A phenylalanine flanked by tyrosines and glutamates marks a loop on the target, the ascorbate-specific PTS system EIIA component. An antibody Fv is modelled against this loop and the neighbouring helices.

Target: MTIKQLLQEANAVQVGIAARDWQQVIAMAARPLVEGGYIQASYPQAVIENTLTHGAYYVFEEGIAIPHARPETGVIRDCFSMVLLSEPVSFDGSDKADIVIMFGARDSNAHIEEGIRAIVTLLEDEETLVRLRQASSVAEVMEIL

Starting Fv: VH: QVQLQESGPGLVKPSETLSLTCTVSGFSHGRLLSHWVRQAPGKGLEWLGVIDVWGDSLYNTPFTSRLTISVDTSKNQFSLKLSSVTAADTAVYYCARQYFTSLKHWGQGTLVTVSS VL: EIVLTQSPDFQSVTPKEKVTITCRASQSIKNLLHWYQQKPDQSPKLLIKHASTLLSGIPSRFSGSGSGTDFTLTINSLEAEDAATYYCQQAYTLRTTFGQGTKLEIK

Modelled complex:
């Protein structure tokens, strides 16, 4: 299944979201995934702990963040959650990001890398980033993806 | 800006272990995967392996028995050990950082000569 | 393992002429091919990502094309500073590979 299909399945696209800090962004991104049974309630905290331990390595200067943690920390099914922030947020001292895609991969670290590769291949296109930042609804986001 | 610098002995005796460290400095973002690449004199680029922030690595097939790549997050470093070296391992060794899907950031390289 | 074969291995070229370098993959890699330039005694420098996307600061005389298995790097009006060795790299798999290189020298 594609990123678009998995986002649709989980109803996990949120647009125009305001958050006070990066921990709240992770909690907001996780909510539809916990409610849909894609991740355990422990996974968002594991993502926070992974970030504090290893730094915000998944934040790109283009304003993209890809929060994630190891599968054994609470991934039930492969999933993605997209949060488009109204105001960019710094992740533990990083560059600020306004396009956030949390993911969970059920499998090995190679599977995690393939999930990250799919996201970065999609978002490496500057036109896509411009369009996502201009989107005002989930329907508009789905047309861009 | 991200900067990478290789360090380690430039001369290694045959049958011993080649050991290098890459020190990463500057703001660290998009830092998903870190690579080692080498280049024998007059030859092309040869990919050696890759490591993630969790310490999980993948090696080029010919090197799986001799190569170890490791990471020390507290020091912003990753390292290479290549055991049982021969003259064929004489090369310039580069560390490189992946950004999105490409190797955008490279160290300046360090020549390691294998000689008695 | 995905093998990348570049052609030619070496080319002696005249300034202002068009230069074409090819890279052929042993299986489809879609558009996940990158081009690097390496000048003598320097580290490789990323020129083109995703087969055709020119990085910021790279002269517009450089272009890339192709998808699947056949890829081309073109220098439309060669300049003296373009004398270097050029490498393709596939990023389709985590176990990445490089082509053997194409060396360009000025006549």
């Amino acid at each position: 299944m594609t990123i678009k299909q998995l986002l649709q399945e989980a109803n996990a696209v949120q647009v125009g979201i305001a958050a006070r800090d990066w921990q709240q962004v992770i909690a907001m991104a996780a909510r539809p995934l916990v409610e849909g049974g894609y991740i355990q309630a422990s996974y968002p905290q594991a993502v926070i702990e992974n970030t504090l331990t290893h730094g915000a390595y998944y934040v790109f200067e283009e304003g993209i963040a890809i929060p994630h943690a190891r599968p054994e920390t609470g991934v039930i099914r492969d999933c993605f959650s997209m949060v488009l922030l109204s105001e960019p947020v710094s992740f533990d001292g990083s560059d600020k990001a306004d396009i956030v895609i949390m993911f969970g991969a059920r499998d090995s670290n190679a599977h995690i890398e393939e999930g990250i590769r799919a996201i970065v291949t999609l978002l490496e296109d500057e036109e896509t980033l411009v369009r996502l930042r201009q989107a005002s609804s989930v329907a508009e986001v789905m047309e861009i993806l | 800006q991200v900067q990478l610098q290789e360090s380690g002995p430039g001369l290694v005796k045959p049958s011993e272990t080649l050991s290098l460290t890459c020190t990463v400095s500057g703001f660290s973002h998009g830092r998903l995967l870190s690579h080692w690449v080498r280049q024998a004199p007059g030859k092309g680029l040869e990919w050696l392996g890759v490591i993630d922030v969790w310490g999980d690595s993948l090696y080029n097939t010919p090197f799986t028995s001799r190569l170890t790549i490791s990471v020390d997050t507290s020091k912003n470093q990753f390292s290479l050990k290549l055991s049982s070296v021969t003259a064929a391992d004489t090369a310039v060794y580069y560390c490189a950082r992946q950004y999105f899907t490409s190797l955008k950031h490279w160290g300046q390289g360090t020549l390691v000569t294998v000689s008695s | 393992e995905i093998v990348l074969t570049q052609s030619p291995d070496f080319q002696s070229v005249t300034p202002k002429e068009k230069v074409t370098i090819t890279c052929r993959a042993s299986q489809s890699i879609k558009n996940l091919l990158h081009w690097y330039q390496q000048k003598p005694d320097q580290s490789p420098k990323l020129l083109i990502k995703h087969a055709s996307t020119l990085l910021s600061g790279i002269p517009s005389r450089f272009s890339g094309s192709g998808s699947g298995t056949d890829f081309t790097l073109t220098i439309n009006s060669l300049e003296a500073e373009d004398a270097a060795t050029y490498y393709c790299q596939q990023a389709y798999t985590l176990r990445t590979t490089f082509g053997q290189g194409t060396k360009l020298e000025i006549k």

All structures and binding effects here come from computation, not measurement. Binder residues are marked heavy or light, unmarked residues are the target's, and numbering is sequential along each chain. The parent is the best design so far.

## Trial 1

Q: Heavy D52 grazes N109, while heavy F100 rests against F60, E62, I64, V120 and E124. Characterise the predicted effect of heavy D52->E / heavy F100->N.

A: Very unfavourable: predicted binding suffers greatly. Heavy E52 hydrogen-bonds to H68 and H111, but heavy N100 loses F60, I64 and V120. Uncovering that hydrophobic patch probably hurts, though either mutation could contribute.

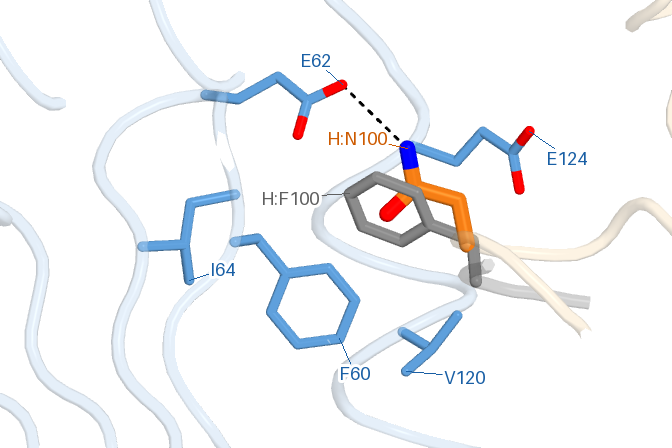
Heavy F100->N near F60, I64 and V120, with the old side chain gray, the new orange and target residues blue. Dashes in these pictures mark polar contacts in a single prediction; the text goes by what most predictions agree on, which may be fewer bonds.

## Trial 2

Q: Heavy G30 makes backbone hydrogen bonds with Y57 and V59, and heavy F100 covers the hydrophobic patch. What's the computed outcome of heavy G30->F / heavy F100->N?

A: A large reduction in predicted binding. Heavy F30 meets Y57, Y58, F60 and I116 but gives up the backbone bonds, while heavy N100 keeps only V120. The added ring apparently cannot offset these losses.

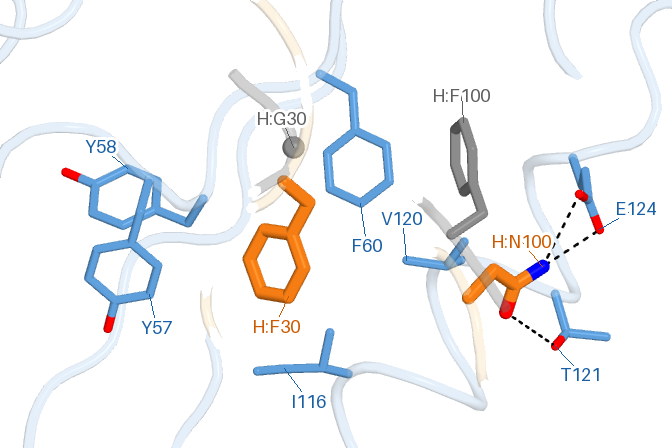
Heavy G30->F / heavy F100->N near Y57, F60 and V120.

## Trial 3

Q: Heavy Y99 lies against F60 and hydrogen-bonds to E62 and the E61 backbone; light T93 skims R117. With heavy Y99->A / light T93->H, does the modelled binder hold on differently?

A: Yes, its predicted hold is far weaker. Heavy A99 scarcely reaches F60, light H93 stays peripheral, and the pose shifts. Losing the large ring probably removes a brace against the loop.

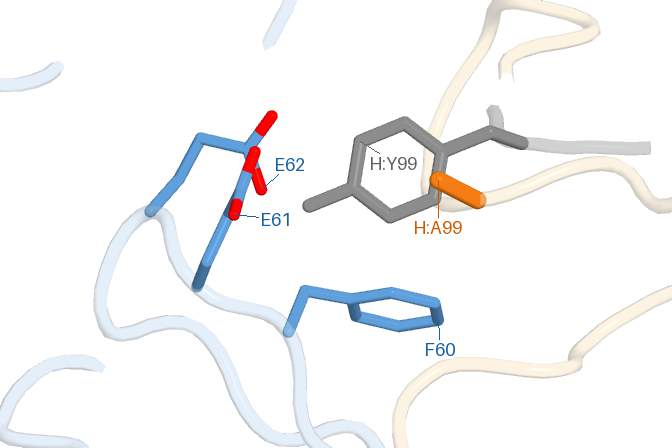
Heavy Y99->A near F60, E61 and E62.

## Trial 4

Q: In CDR-L3, light L94 touches E113 and light R95 has no lasting contact. Characterise the predicted effect of light L94->I / light R95->K.

A: Favourable: predicted binding improves, and this becomes the parent. Light I94 adds I112, while light K95 stays off the target. Heavy F100 gains L123, and heavy T101 gains V120 and T121. Closer packing along the helix may explain the pair's benefit.

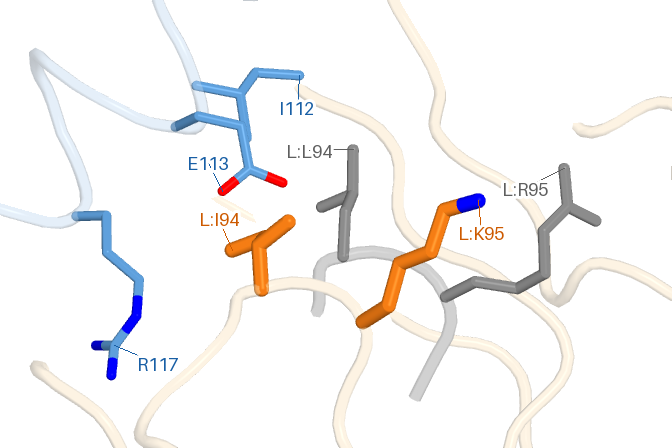
Light L94->I / light R95->K near I112, E113 and R117.

## Trial 5

Q: Heavy D52 now hydrogen-bonds to H111; heavy T101 touches V120 and T121 and hydrogen-bonds to E124. What's the computed outcome of heavy D52->Y / heavy T101->E?

A: A steep reduction in predicted binding. Heavy Y52 bonds to H68 instead, and heavy E101 bonds to T121 but leaves E124. Repulsion between the glutamates is plausible, as is crowding by the tyrosine.

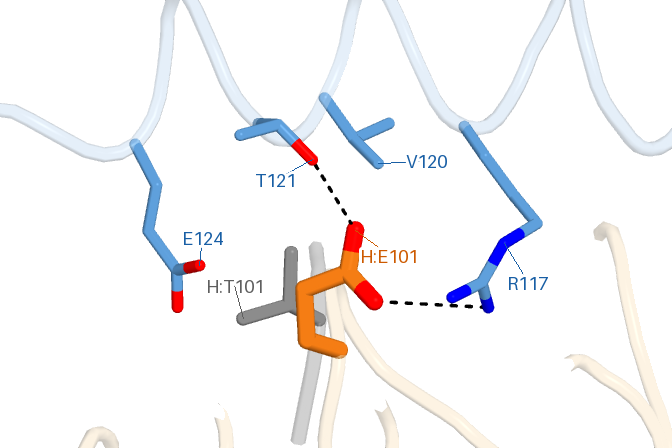
Heavy T101->E near V120, T121 and E124.

## Trial 6

Q: Heavy L32 nestles among Y57, Y58, F60 and I116, and heavy D56 hydrogen-bonds to S108. Does heavy L32->G / heavy D56->S change the modelled grip?

A: Yes, it is predicted to loosen greatly. Both positions all but lose the target, and neighbouring CDR-H1 hydrogen bonds disappear. Glycine probably leaves a cavity and makes the loop floppier.

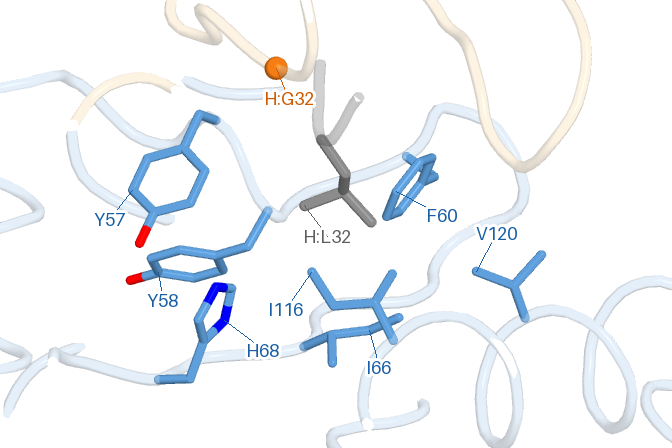
Heavy L32->G near Y57, Y58, F60 and I116.

## Trial 7

Q: Heavy W54 contacts N50, H54, H68, A69, R70 and H111; light H50 hydrogen-bonds to E124. Characterise the predicted effect of heavy W54->E / light H50->K.

A: Favourable: computed binding improves, and both mutations carry forward. Heavy E54 hydrogen-bonds to N50, Y57, H68 and, through its backbone, R70. Light K50 bonds to the E124 backbone. Complementary charges may help, as may shedding the bulky tryptophan.

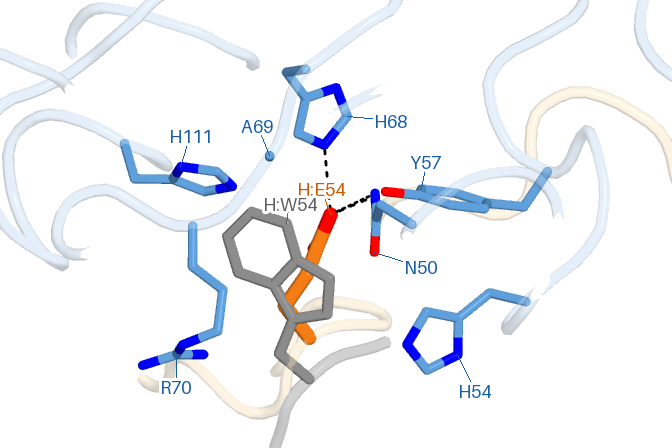
Heavy W54->E near N50, Y57, H68 and R70.

## Trial 8

Q: Heavy T101 hydrogen-bonds to E124 through backbone and side chain; the light Y92 backbone bonds to R117. What's the computed outcome of heavy T101->P / light Y92->T?

A: A reduction in predicted binding. Light T92 keeps its bond, but heavy P101 loses both, along with its packing against V120 and T121. The likely cause is that proline has neither an amide hydrogen nor a hydroxyl to offer.

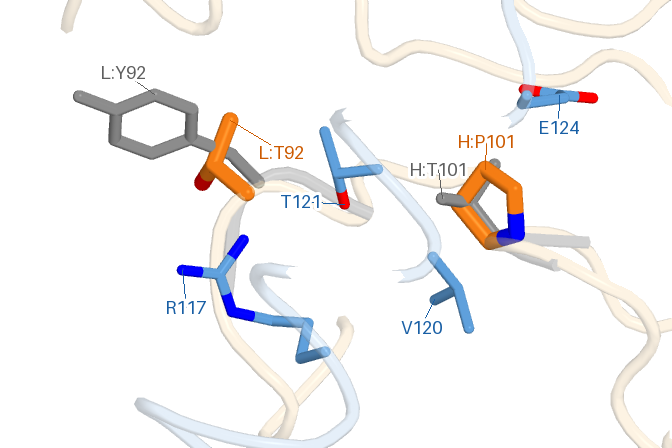
Heavy T101->P / light Y92->T near R117, T121 and E124.

## Trial 9

Q: Heavy V53 touches H54 and Y57, and heavy Y99 engages F60, E61 and E62. If we swap in heavy V53->I / heavy Y99->W, does the modelled hold differ?

A: Yes, it is expected to weaken. Heavy I53 keeps only Y57, and heavy W99 merely brushes E62 and E124, without the tyrosine's hydrogen bonds. Either loss could contribute.

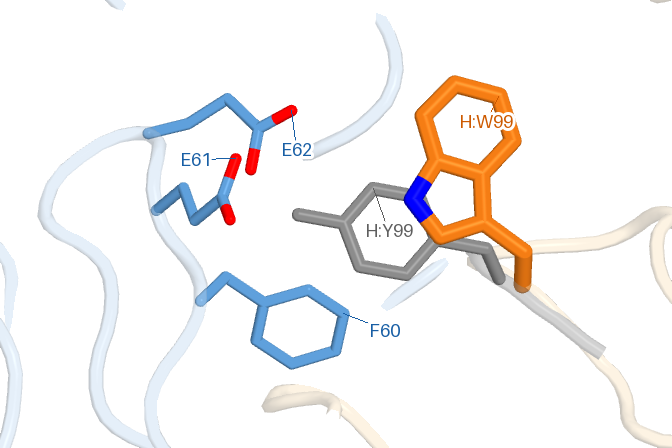
Heavy Y99->W near F60, E61 and E62.

## Trial 10

Q: Heavy L32 sits among Y57, Y58, F60 and I116; light Y92 makes its backbone bond to R117. Characterise the predicted effect of heavy L32->V / light Y92->W.

A: Neutral: predicted binding is essentially unaltered, so the parent stays. Heavy V32 loses only F60, and light W92 retains the bond. A smaller aliphatic side chain seems adequate in this pocket.

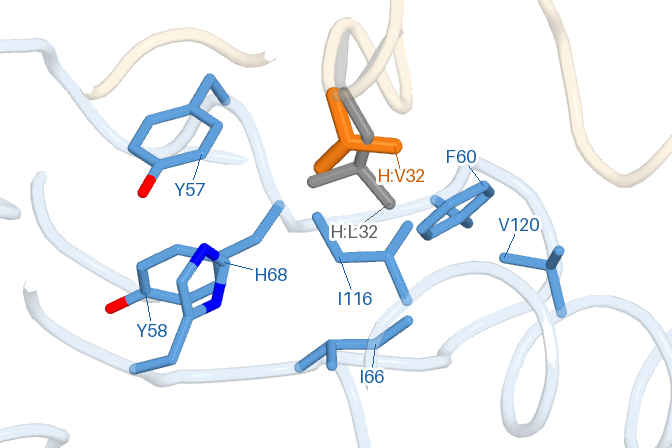
Heavy L32->V near Y57, Y58, F60 and I116.

## Trial 11

Q: In CDR-H2, heavy E54 hydrogen-bonds to N50, Y57 and H68; heavy D56 bonds to S108 and forms a salt bridge with R70. What's the computed outcome of heavy E54->L / heavy D56->I?

A: An improvement in predicted binding, giving a new parent. Heavy L54 fits against N50, A69 and R70, keeping the backbone bond to R70. Heavy I56 spans R70, P71, S108, H111 and I112. Nonpolar packing probably outweighs the lost polar bonds, since burying carboxylates means stripping away their water.

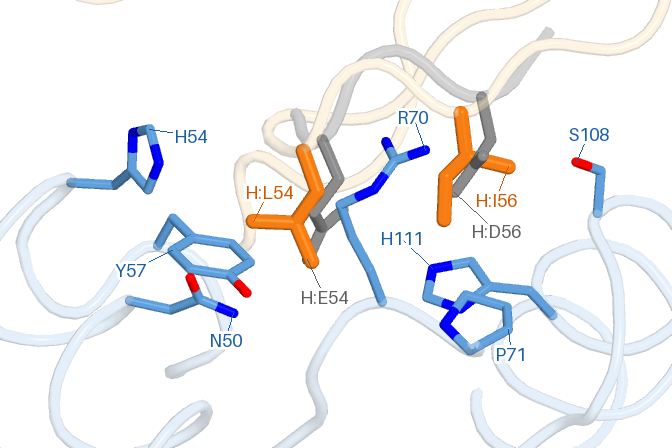
Heavy E54->L / heavy D56->I near N50, R70, P71 and H111.

## Trial 12

Q: Heavy R31 hydrogen-bonds to the backbones of H54 and Y57; heavy S57 grazes S108 and I112. Does heavy R31->K / heavy S57->D alter the modelled hold?

A: Not really; it is predicted to match the parent, which remains. Heavy K31 keeps Y57 but drops H54, and heavy D57 hardly reaches I112. The arginine's bond to H54 looks dispensable.

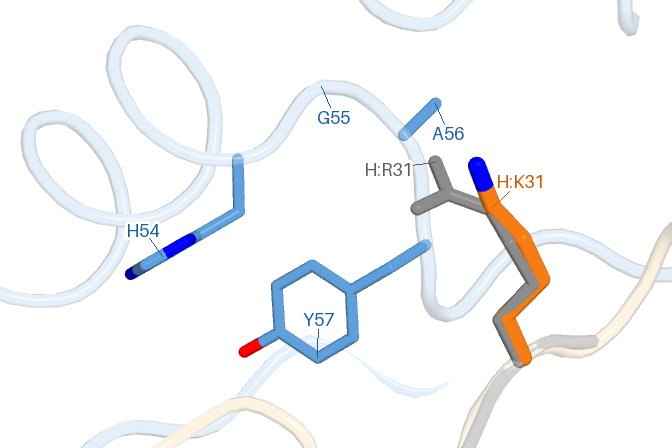
Heavy R31->K near H54 and Y57.

## Trial 13

Q: Heavy L33 leans on I112 and I116, and light Y92 bonds to R117. Characterise the predicted effect of heavy L33->V / light Y92->N.

A: Neutral: computed binding is about the same, and neither mutation is kept. Heavy V33 retains I116, and light N92 preserves the backbone bond. Other binder residues cover I112, perhaps cushioning that loss.

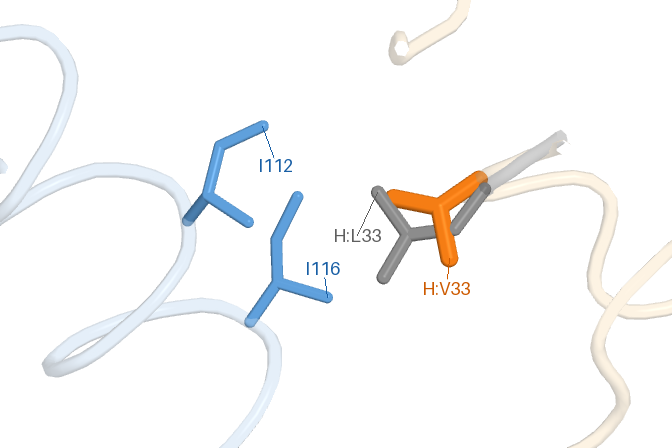
Heavy L33->V near I112 and I116.

## Trial 14

Q: Heavy L32 occupies its aromatic pocket, and light I94 touches I112 and E113. What's the computed outcome of heavy L32->I / light I94->K?

A: No meaningful shift in predicted binding, so the parent stands. Heavy I32 keeps the pocket contacts and adds H68; light K94 holds E113 but loses I112. Isoleucine probably fills the space much as leucine does.

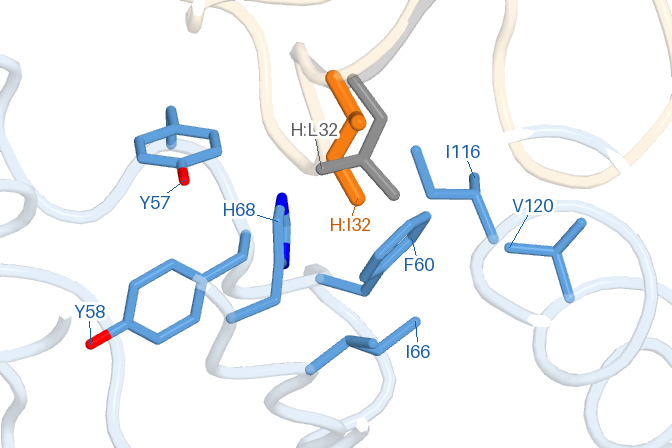
Heavy L32->I near Y57, F60, H68 and I116.

## Trial 15

Q: Heavy R31 bonds to H54 and Y57, and heavy Y99 to E61 and E62. With heavy R31->I / heavy Y99->W, does the modelled binder hold on differently?

A: Not really; predicted binding is much as before, and the parent is retained. Heavy I31 only skims Y57, and heavy W99 only skims E62 and E124. The contacts do not explain why these losses cost so little.

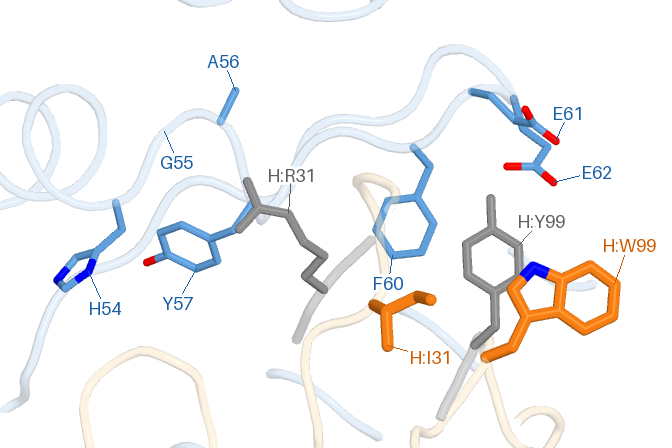
Heavy R31->I / heavy Y99->W near H54, Y57, F60 and E62.

## Trial 16

Q: Heavy V50 touches I112, and heavy F100 covers F60, E62, I64, V120, L123 and E124. Characterise the predicted effect of heavy V50->D / heavy F100->V.

A: Unfavourable: predicted binding suffers. Heavy D50 nearly loses I112, and heavy V100 no longer reaches E62 or I64. A charge beside nonpolar surface and an underfilled patch are both plausible causes.

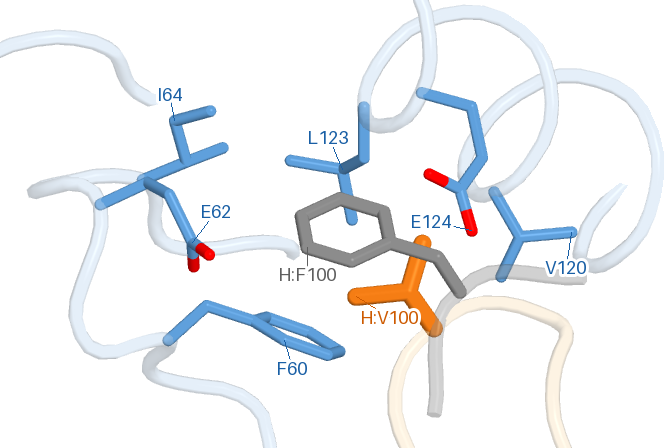
Heavy F100->V near F60, I64, V120 and L123.

## The resulting design

The best design comes from trial 11 and is predicted to bind far better than the start. It carries heavy W54->L / heavy D56->I / light H50->K / light L94->I / light R95->K.

Final Fv: VH: QVQLQESGPGLVKPSETLSLTCTVSGFSHGRLLSHWVRQAPGKGLEWLGVIDVLGISLYNTPFTSRLTISVDTSKNQFSLKLSSVTAADTAVYYCARQYFTSLKHWGQGTLVTVSS VL: EIVLTQSPDFQSVTPKEKVTITCRASQSIKNLLHWYQQKPDQSPKLLIKKASTLLSGIPSRFSGSGSGTDFTLTINSLEAEDAATYYCQQAYTIKTTFGQGTKLEIK

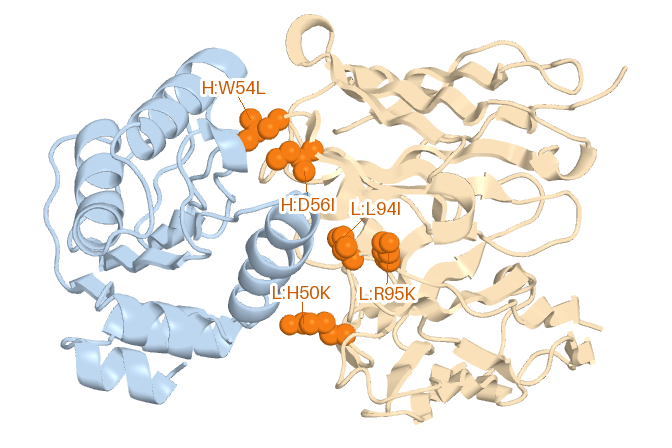
The final complex, with the target pale blue, the binder pale orange and side chains that differ from the start as orange spheres.

Because mutations come in pairs, each position's role is an inference. The predictions favour a hydrophobic core, with phenylalanine at heavy 100 over F60, I64 and V120, and leucine, isoleucine or valine at heavy 32. They also favour aliphatic residues at heavy 54 and 56 around R70, even at the price of a salt bridge.

Around that core, the favoured design pairs heavy G30 with the target's backbone, heavy D52 with H111, and heavy Y99 with E61 and E62, although tryptophan is tolerated there in one pairing. Heavy T101, light K49 and light K50 supply hydrogen-bond donors and positive charge to E124. Heavy 31 and light 92 accept varied side chains.

The predictions argue against stripping the side chain from heavy 32 or 99, placing small or polar residues at heavy 100, and putting proline or glutamate at heavy 101.